The surface this binder covers has a helix along one side and a stretch of strands and loops along the other, with greasy side chains between them and polar ones around the rim. It belongs to a DUF306 domain-containing protein from Algimonas, and the sequence shown may be just one domain. The binder is a 63-residue, three-helix minibinder.

Target: MRNFALAAFASATILSACGGGAPKTQAELLLGEWDQTAPVTITQDGQTVIISEGELEYDEDGTSEGEALMTITTMPAEINAFRIKGNTTYVLAGNALTETLTSGTVTAVGDTAQAIQIAELIQASMMQVPTSSSTIVSLDKDTLVVRENESGAEITYKRD

Starting binder: SNSDFLRFLIQVIRFFLRFKGFDDSDNAEEIEDLLDRLERAVKDGNEEEAEELLDQLRDILRR

Here is the predicted structure of the unmutated complex.
Amino acid sequence: MRNFALAAFASATILSACGGGAPKTQAELLLGEWDQTAPVTITQDGQTVIISEGELEYDEDGTSEGEALMTITTMPAEINAFRIKGNTTYVLAGNALTETLTSGTVTAVGDTAQAIQIAELIQASMMQVPTSSSTIVSLDKDTLVVRENESGAEITYKRD
Amino acid sequence: SNSDFLRFLIQVIRFFLRFKGFDDSDNAEEIEDLLDRLERAVKDGNEEEAEELLDQLRDILRR
């Protein structure tokens, strides 16, 4: 059977295609769940914002989800904290990460009418710019560092 | 006060839009105009105009 020699060659091909021993691509390394390691402070337009408690998940189907706590330190404490959640579709090309929101919610941590009103308007504002552009600064099996290109903000994540 | 709250609100919306790279959105010019007019109405103590502009801002942000 001449095809048995080709089957032996095909078996070697299958072994070389096995990802268990081969280095992962960036796209493969991005997949899974990530937890923010340290708060990030952004100061712009007279506001100081802390991003913390970030969680990300990148899925094989080109979707992602994330959440974080946003604290606006220049506002009174009773109205200054918001949970942001989002679902995206994403494209990774080299180190260029493009994410497009498919849904987003902003929930006030406080329960006052003022906090709820602010959360509503932040939620509407995030949907005005559904596509964001980021650069992967560093990515390995344990660590992800992403820079948001517009603000220059860098956030470090550890694999969950 | 309501005027302090509205000043904070305007600043927070501007910050978030600028952080997300708002400058080329289809609505960017209209939203910036509304924010400028809202800020002026708040500074001038024109509560009726401020509420009307805030409603217009909500509507355009939800489109």

All structures and outcomes here come from computation, and none from experiment. Each variant mutates the binder and is compared with the working design, the best so far.

What does F8->M/F19->V/D24->R do to the starting binder? F8 rests on the target's M75 and P76, F19 lies against its I42 and S151, and D24 has no steady partner.

Prediction: The variant is a better predicted binder and becomes the working design. M8 keeps the old contacts and adds target I79, V19 shifts to target Q44, and R24 forms a salt bridge with target E150. Replacing a negative charge near that glutamate plausibly helps, though the three mutations share the credit.

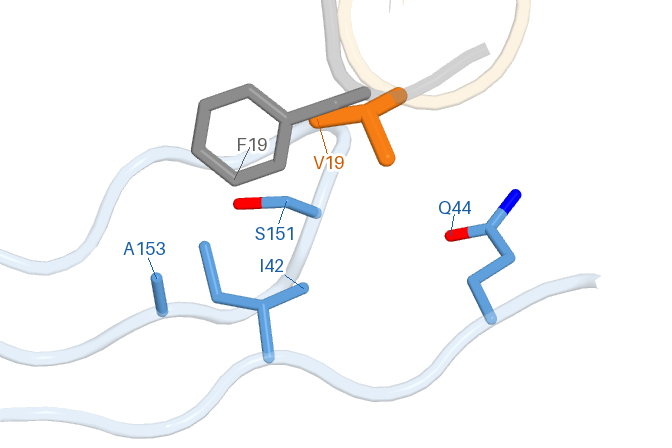
F19->V near target I42, Q44 and S151, with the old side chain gray, the new one orange and target residues blue. Here and below, any dashes link polar atoms that lie close in one sampled model; only those that persist from model to model count as bonds in the text.

How does R18->K fare? The binder's R18 makes a salt bridge with target D45.

Prediction: It is an about equally good predicted binder, so R18 stays. Lysine keeps the bridge and also leans on target Q44, suggesting that either positive side chain serves.

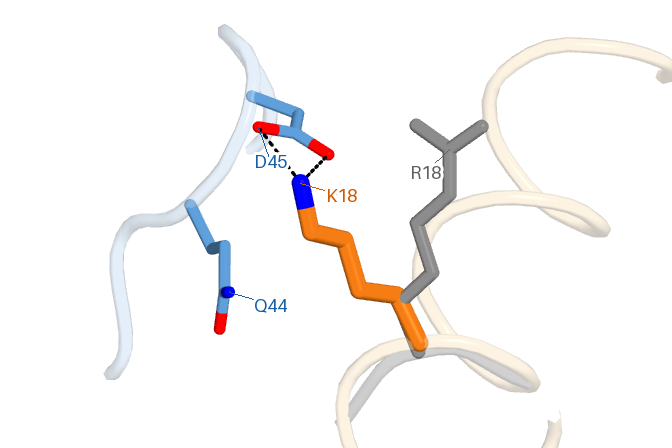
R18->K beside target Q44 and D45.

What about F15->M/R18->N/G21->K? F15 covers the target's I42, Q44, Q47 and V49, R18 pairs with its D45, and G21 grazes its V129 and E150.

Prediction: This is a poorer predicted binder. K21 settles against V129 and E150, but M15 misses I42 and neutral N18 cannot form the salt bridge. Either loss could contribute.

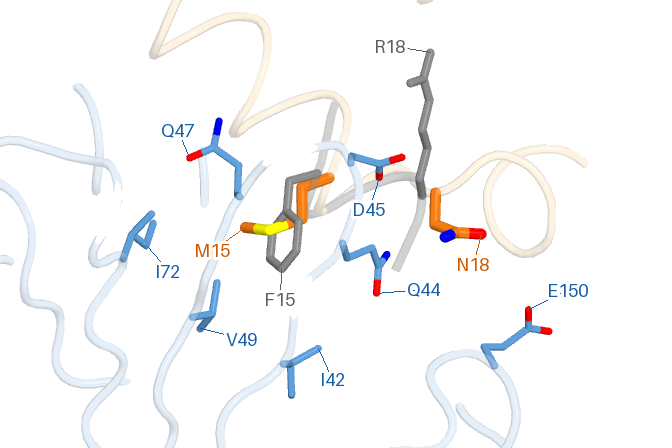
F15->M/R18->N with target I42, Q44, D45, Q47 and V49.

What follows from F5->Y? The binder's F5 sits against Q114, Q117 and I118 on the target helix.

Prediction: A better predicted binder results, and Y5 is carried forward. It retains those contacts, touches target I79, and hydrogen bonds to Q117 and the backbone of Q114. Tyrosine seems to suit this half-polar site by pairing a ring with a hydroxyl. The gain comes even though binder R24 loses its salt bridge.

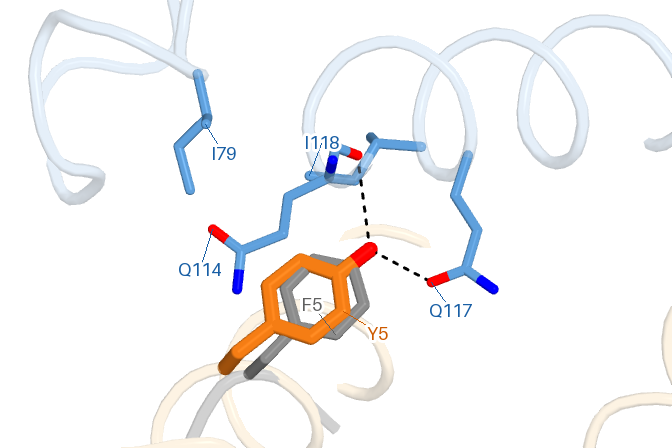
F5->Y among target I79, Q114, Q117 and I118.

Where does K20->S/F22->M/L61->I lead? In the binder's loop, K20 lies on target V129 and F22 just brushes it. L61, in the third helix, contacts target A124 and Q128, with a backbone hydrogen bond to the latter.

Prediction: The variant is a far poorer predicted binder, with no reliable placement on the target. All three mutations alter contacts around the end of the target helix, and this variant cannot separate them.

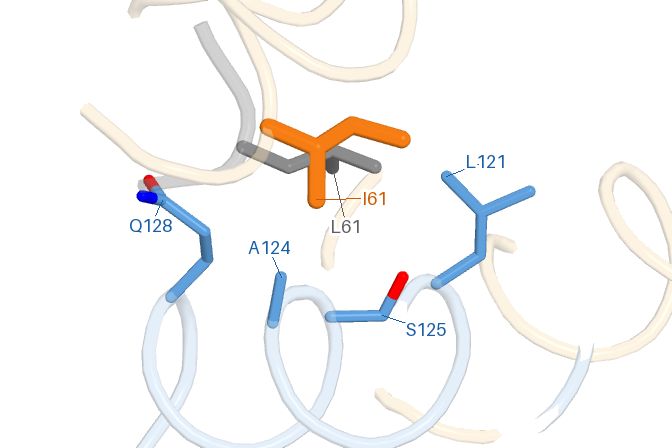
L61->I near target L121, A124, S125 and Q128.

How does Y5->M/F16->N compare? Y5 holds its hydrogen bonds to target Q114 and Q117, while F16 presses on target I122, S125 and M126.

Prediction: Much poorer as a predicted binder. M5 keeps only a touch on Q114, and N16 trades hydrophobic packing for a hydrogen bond to S125, probably little compensation for two lost rings.

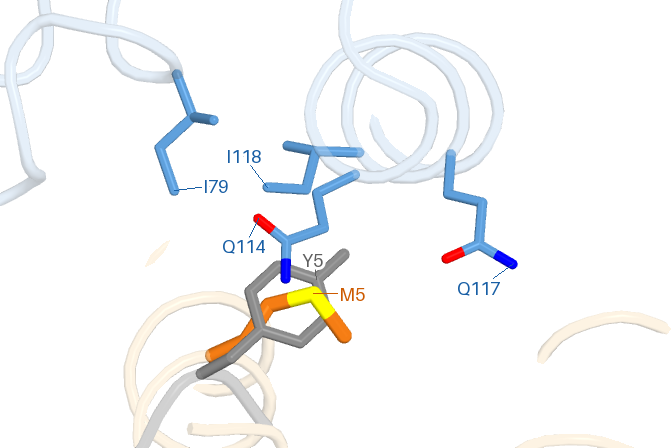
Y5->M with target I79, Q114, Q117 and I118.

What happens with L9->V/F15->H/I31->F? L9 nestles against the target's I118 and L121, F15 spans its strand residues around I42 and V49, and I31, in the binder's second helix, touches target Q128.

Prediction: This one is a far poorer predicted binder, and its position on the target is uncertain. Valine's shorter reach and histidine's polarity could each weaken hydrophobic packing, and the bulk of F31 may add trouble.

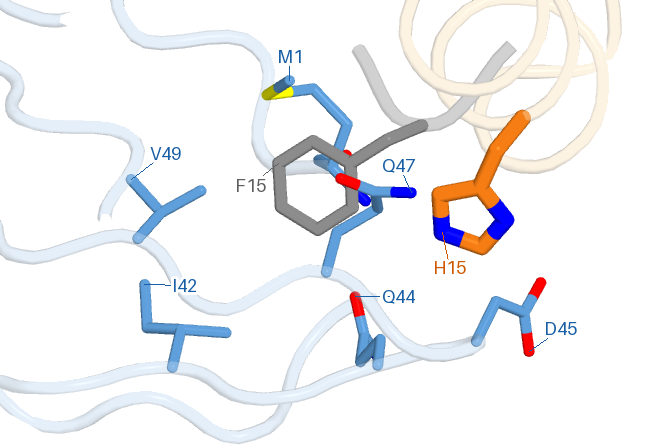
F15->H near target I42, Q44, Q47 and V49.

And D4->E/I31->P/L54->I? D4 has no lasting target contact, I31 touches target Q128, and L54 only skims target Q117 and L121.

Prediction: The combination is a better predicted binder and takes over as the working design. E4 and P31 have no steady partners, and I54 skims the same pair. Elsewhere, binder F16 reaches target I72 and R24 regains target E150, while binder S25 loses a hydrogen bond to Q128. The effect may be indirect, since the mutated residues' own contacts do not explain it.

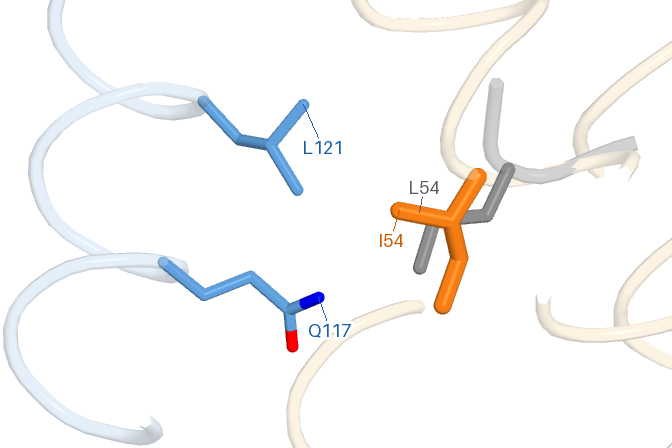
L54->I beside target Q117 and L121.

What comes of L9->E/V12->D/F22->N? L9 meets target I118 and L121, V12 fits among target I72, M75 and I122, and F22 lies over target Q128 and V129.

Prediction: The result is a much poorer predicted binder without a dependable docked structure. Burying carboxylates against greasy side chains means stripping their water with no compensating partner, a likely problem at binder positions 9 and 12.

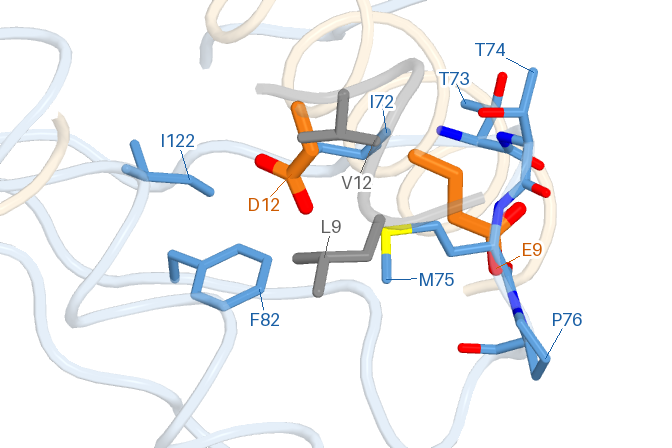
L9->E/V12->D overlaid on the earlier design's pose, near target I72, M75, P76 and I122.

What does L61->I do alone? The binder's L61 rests on target A124 and Q128, and its backbone hydrogen bonds to Q128.

Prediction: It is a far poorer predicted binder, with no trustworthy pose. Isoleucine matches leucine in size but branches closer to the backbone, which may spoil the fit or the end of the binder's helix. This mutation could also account for the result of K20->S/F22->M/L61->I.

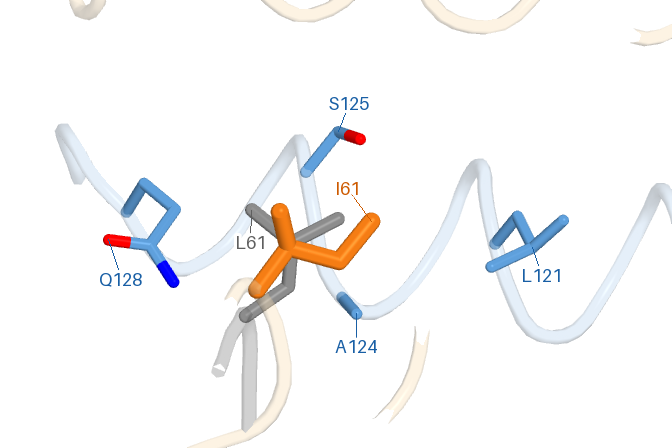
L61->I alongside target L121, A124, S125 and Q128.

How about F15->Y/F16->Y/V19->R? F15 sits on the target's strands, F16 contacts its M70, I72, I122 and M126, and V19 lightly brushes its Q44, E150 and S151.

Prediction: A far poorer predicted binder emerges, and no convincing complex forms. Unlike position 5, binder position 16 has wholly nonpolar partners in the working design, so a hydroxyl there may go unsatisfied. Y15 or the long, charged R19 could also be responsible.

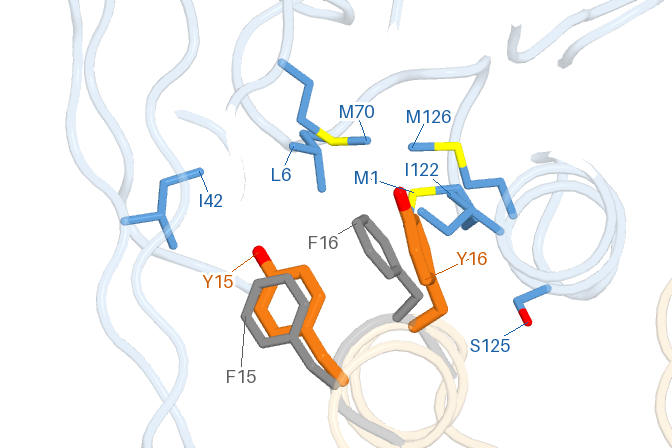
F15->Y/F16->Y overlaid on the earlier design's pose, near target I42, M70, I122 and M126.

What is the effect of G21->V/R58->A? G21 hardly reaches target E150, and R58 lies along target L121.

Prediction: The pair gives a much poorer predicted binder whose placement is unresolved. Alanine would leave L121 less covered, and valine may resist a loop shape that glycine allows. Either explanation could hold.

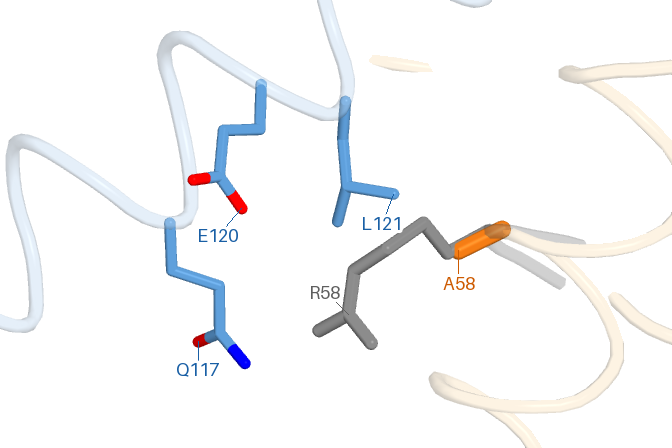
R58->A near target Q117, E120 and L121.

Where does L9->A/R18->V/K20->Q land? L9 contacts target I118 and L121, R18 now only grazes target Q44 and D45, and K20 rests against target V129 and E148.

Prediction: It too is a far poorer predicted binder, with no secure pose. Alanine probably leaves a gap at position 9, and two positive charges vanish near target acids. Every L9 replacement tried has fared badly, though always alongside other mutations.

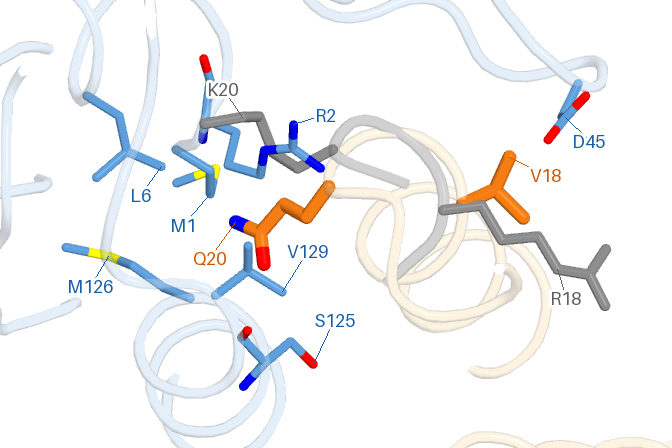
R18->V/K20->Q with target D45, S125, M126 and V129.

What if M8->F restores the starting residue? The binder's M8 lies on target M75 and P76.

Prediction: The reversion is a poorer predicted binder. F8 touches the same pair, while binder F16 loses target M126 and binder L9 gains target Q117. Methionine is favored here, perhaps because its flexibility lets the whole helix seat more comfortably.

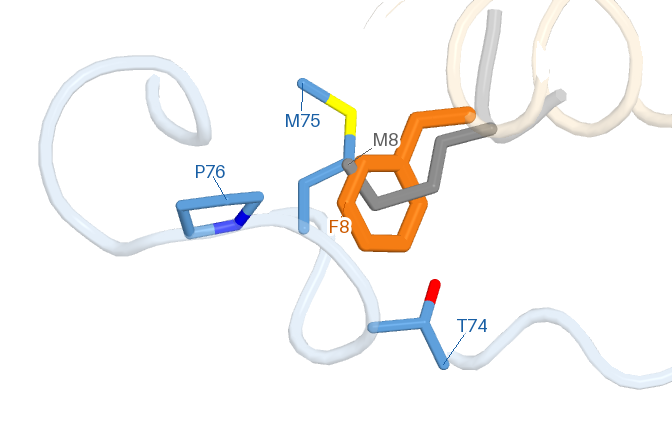
M8->F beside target T74, M75 and P76.

How does V12->F/V19->H/R24->Y turn out? V12 is tucked among target I72, M75 and I122, V19 is in faint contact with target Q44, E150 and S151, and R24 pairs with E150.

Prediction: This makes a much poorer predicted binder that cannot be placed with confidence. A phenyl ring may overfill the space valine occupies, and tyrosine cannot replace the salt bridge.

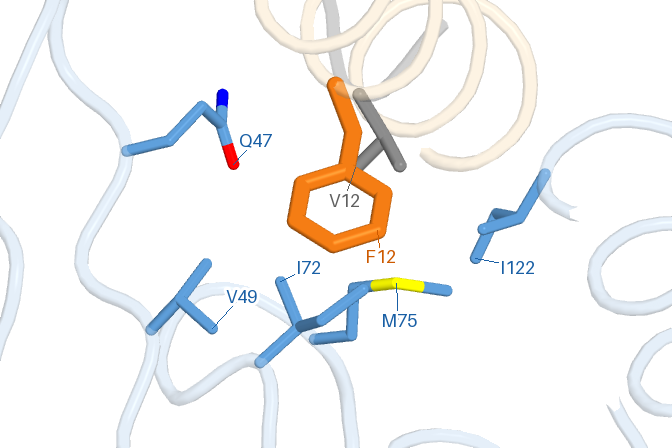
V12->F overlaid on the earlier design's pose, among target V49, I72, M75 and I122.

What does L17->A/V19->L/R62->N bring? L17 leans on target S125 and Q128, V19 skims the rim near target S151, and R62 forms a salt bridge with target E120.

Prediction: The variant is a far poorer predicted binder. L19 meets S151, but A17 loses steady contact and N62 loses the bridge. Binder I13 and F16 also let go of target I122 and M126, respectively, suggesting a looser fit along the target helix.

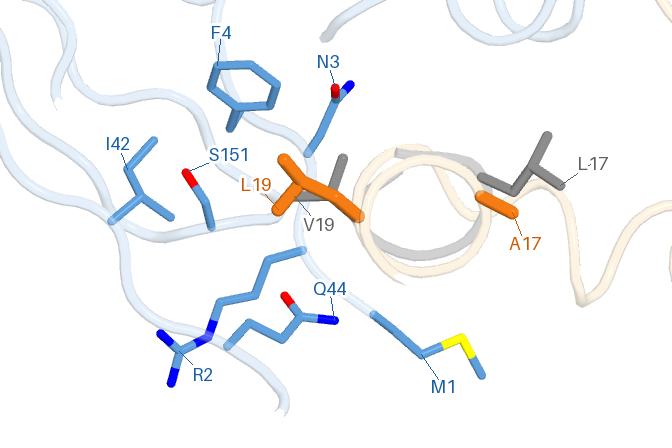
L17->A/V19->L with target I42, Q44 and S151.

And what of Q11->R/F16->V/F22->I? Q11 brushes target Q47, F16 fills the space by target M70, I72, I122 and M126, and F22 covers target Q128 and V129.

Prediction: Here is a poorer predicted binder. R11 rests more firmly on Q47, but V16 touches only target I122 and S125, and I22 scarcely reaches V129. The smaller side chains probably leave too much hydrophobic surface uncovered.

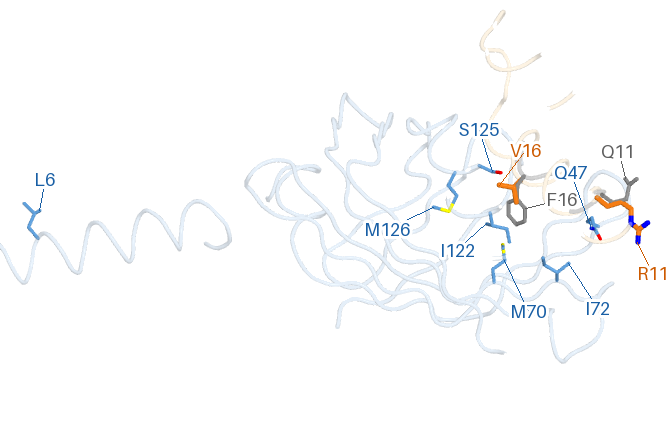
Q11->R/F16->V near target Q47, M70, I72, I122 and M126.

What happens under I13->V/F16->Q/R62->K? I13 contacts target L121 and I122, F16 occupies the neighboring greasy pocket, and R62 pairs with target E120.

Prediction: It is a much poorer predicted binder and lacks a reliable pose. The other two mutations are conservative, so polar glutamine in the pocket is the natural suspect, echoing F16->N, though it is not isolated.

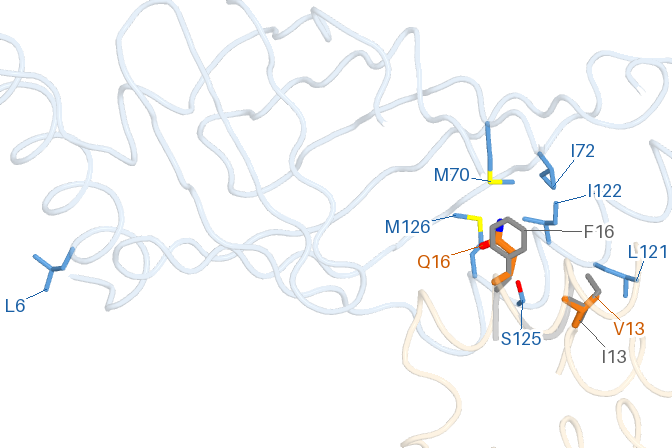
I13->V/F16->Q with target M70, I72, L121, I122 and M126.

What does Q11->D/R62->N do? Q11 makes glancing contact with target Q47, and R62 holds the salt bridge to target E120.

Prediction: This is a better predicted binder, and both mutations are kept. D11 still skims Q47, while N62 gives up the bridge and just grazes target A124, so the contacts offer no clear explanation. The bridge appears dispensable, which points to L17->A or V19->L as the problem in the earlier variant with N62.

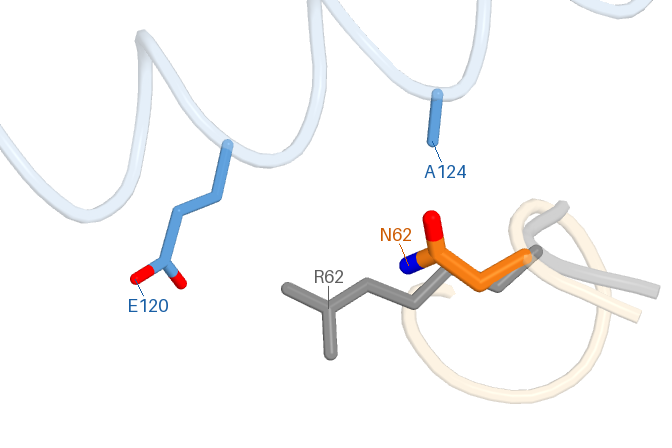
R62->N beside target E120 and A124.

That last variant is the best overall, a far better predicted binder than the start, with a confidently modelled interface. It carries D4->E/F5->Y/F8->M/Q11->D/F19->V/D24->R/I31->P/L54->I/R62->N.

Final binder: SNSEYLRMLIDVIRFFLRVKGFDRSDNAEEPEDLLDRLERAVKDGNEEEAEELIDQLRDILNR

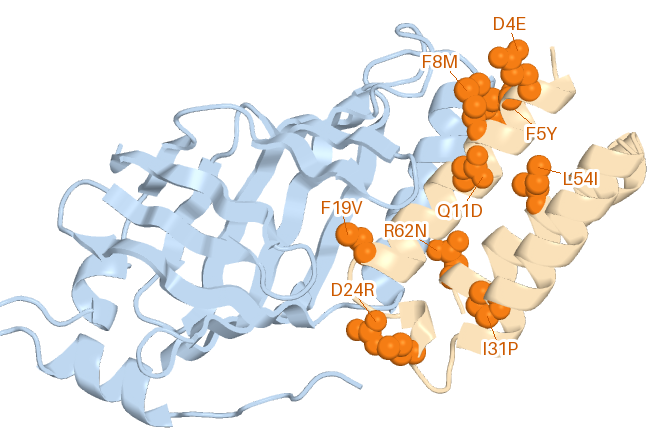
The whole final complex, with the target pale blue, the binder pale orange and side chains that differ from the start as orange spheres.

For this target, the predictions favor a hydrophobic face on the binder's first helix, with each side chain sized to its place. Binder L9 and I13 cover target I118, L121 and I122, and compact V12 fits against target I72 and M75. Binder F15 lies on target I42 and V49, F16 fills the pocket by target M70, I72 and I122, and L17 rests on target S125. Most evidence for these comes from combined mutations.

Single mutations give the clearest preferences: tyrosine at binder position 5 for hydrogen bonds to target Q114 and Q117, methionine over phenylalanine at 8, and leucine over isoleucine at 61, beside target A124 and Q128. In the binder's loop, the favored design keeps K20 and F22 on target V129 and R24 opposite target E150.

The predictions disfavor charged or polar groups in the greasy center, shrinking its large side chains, and a bulky ring at binder position 12. Salt bridges at the rim appear more negotiable than the hydrophobic fit.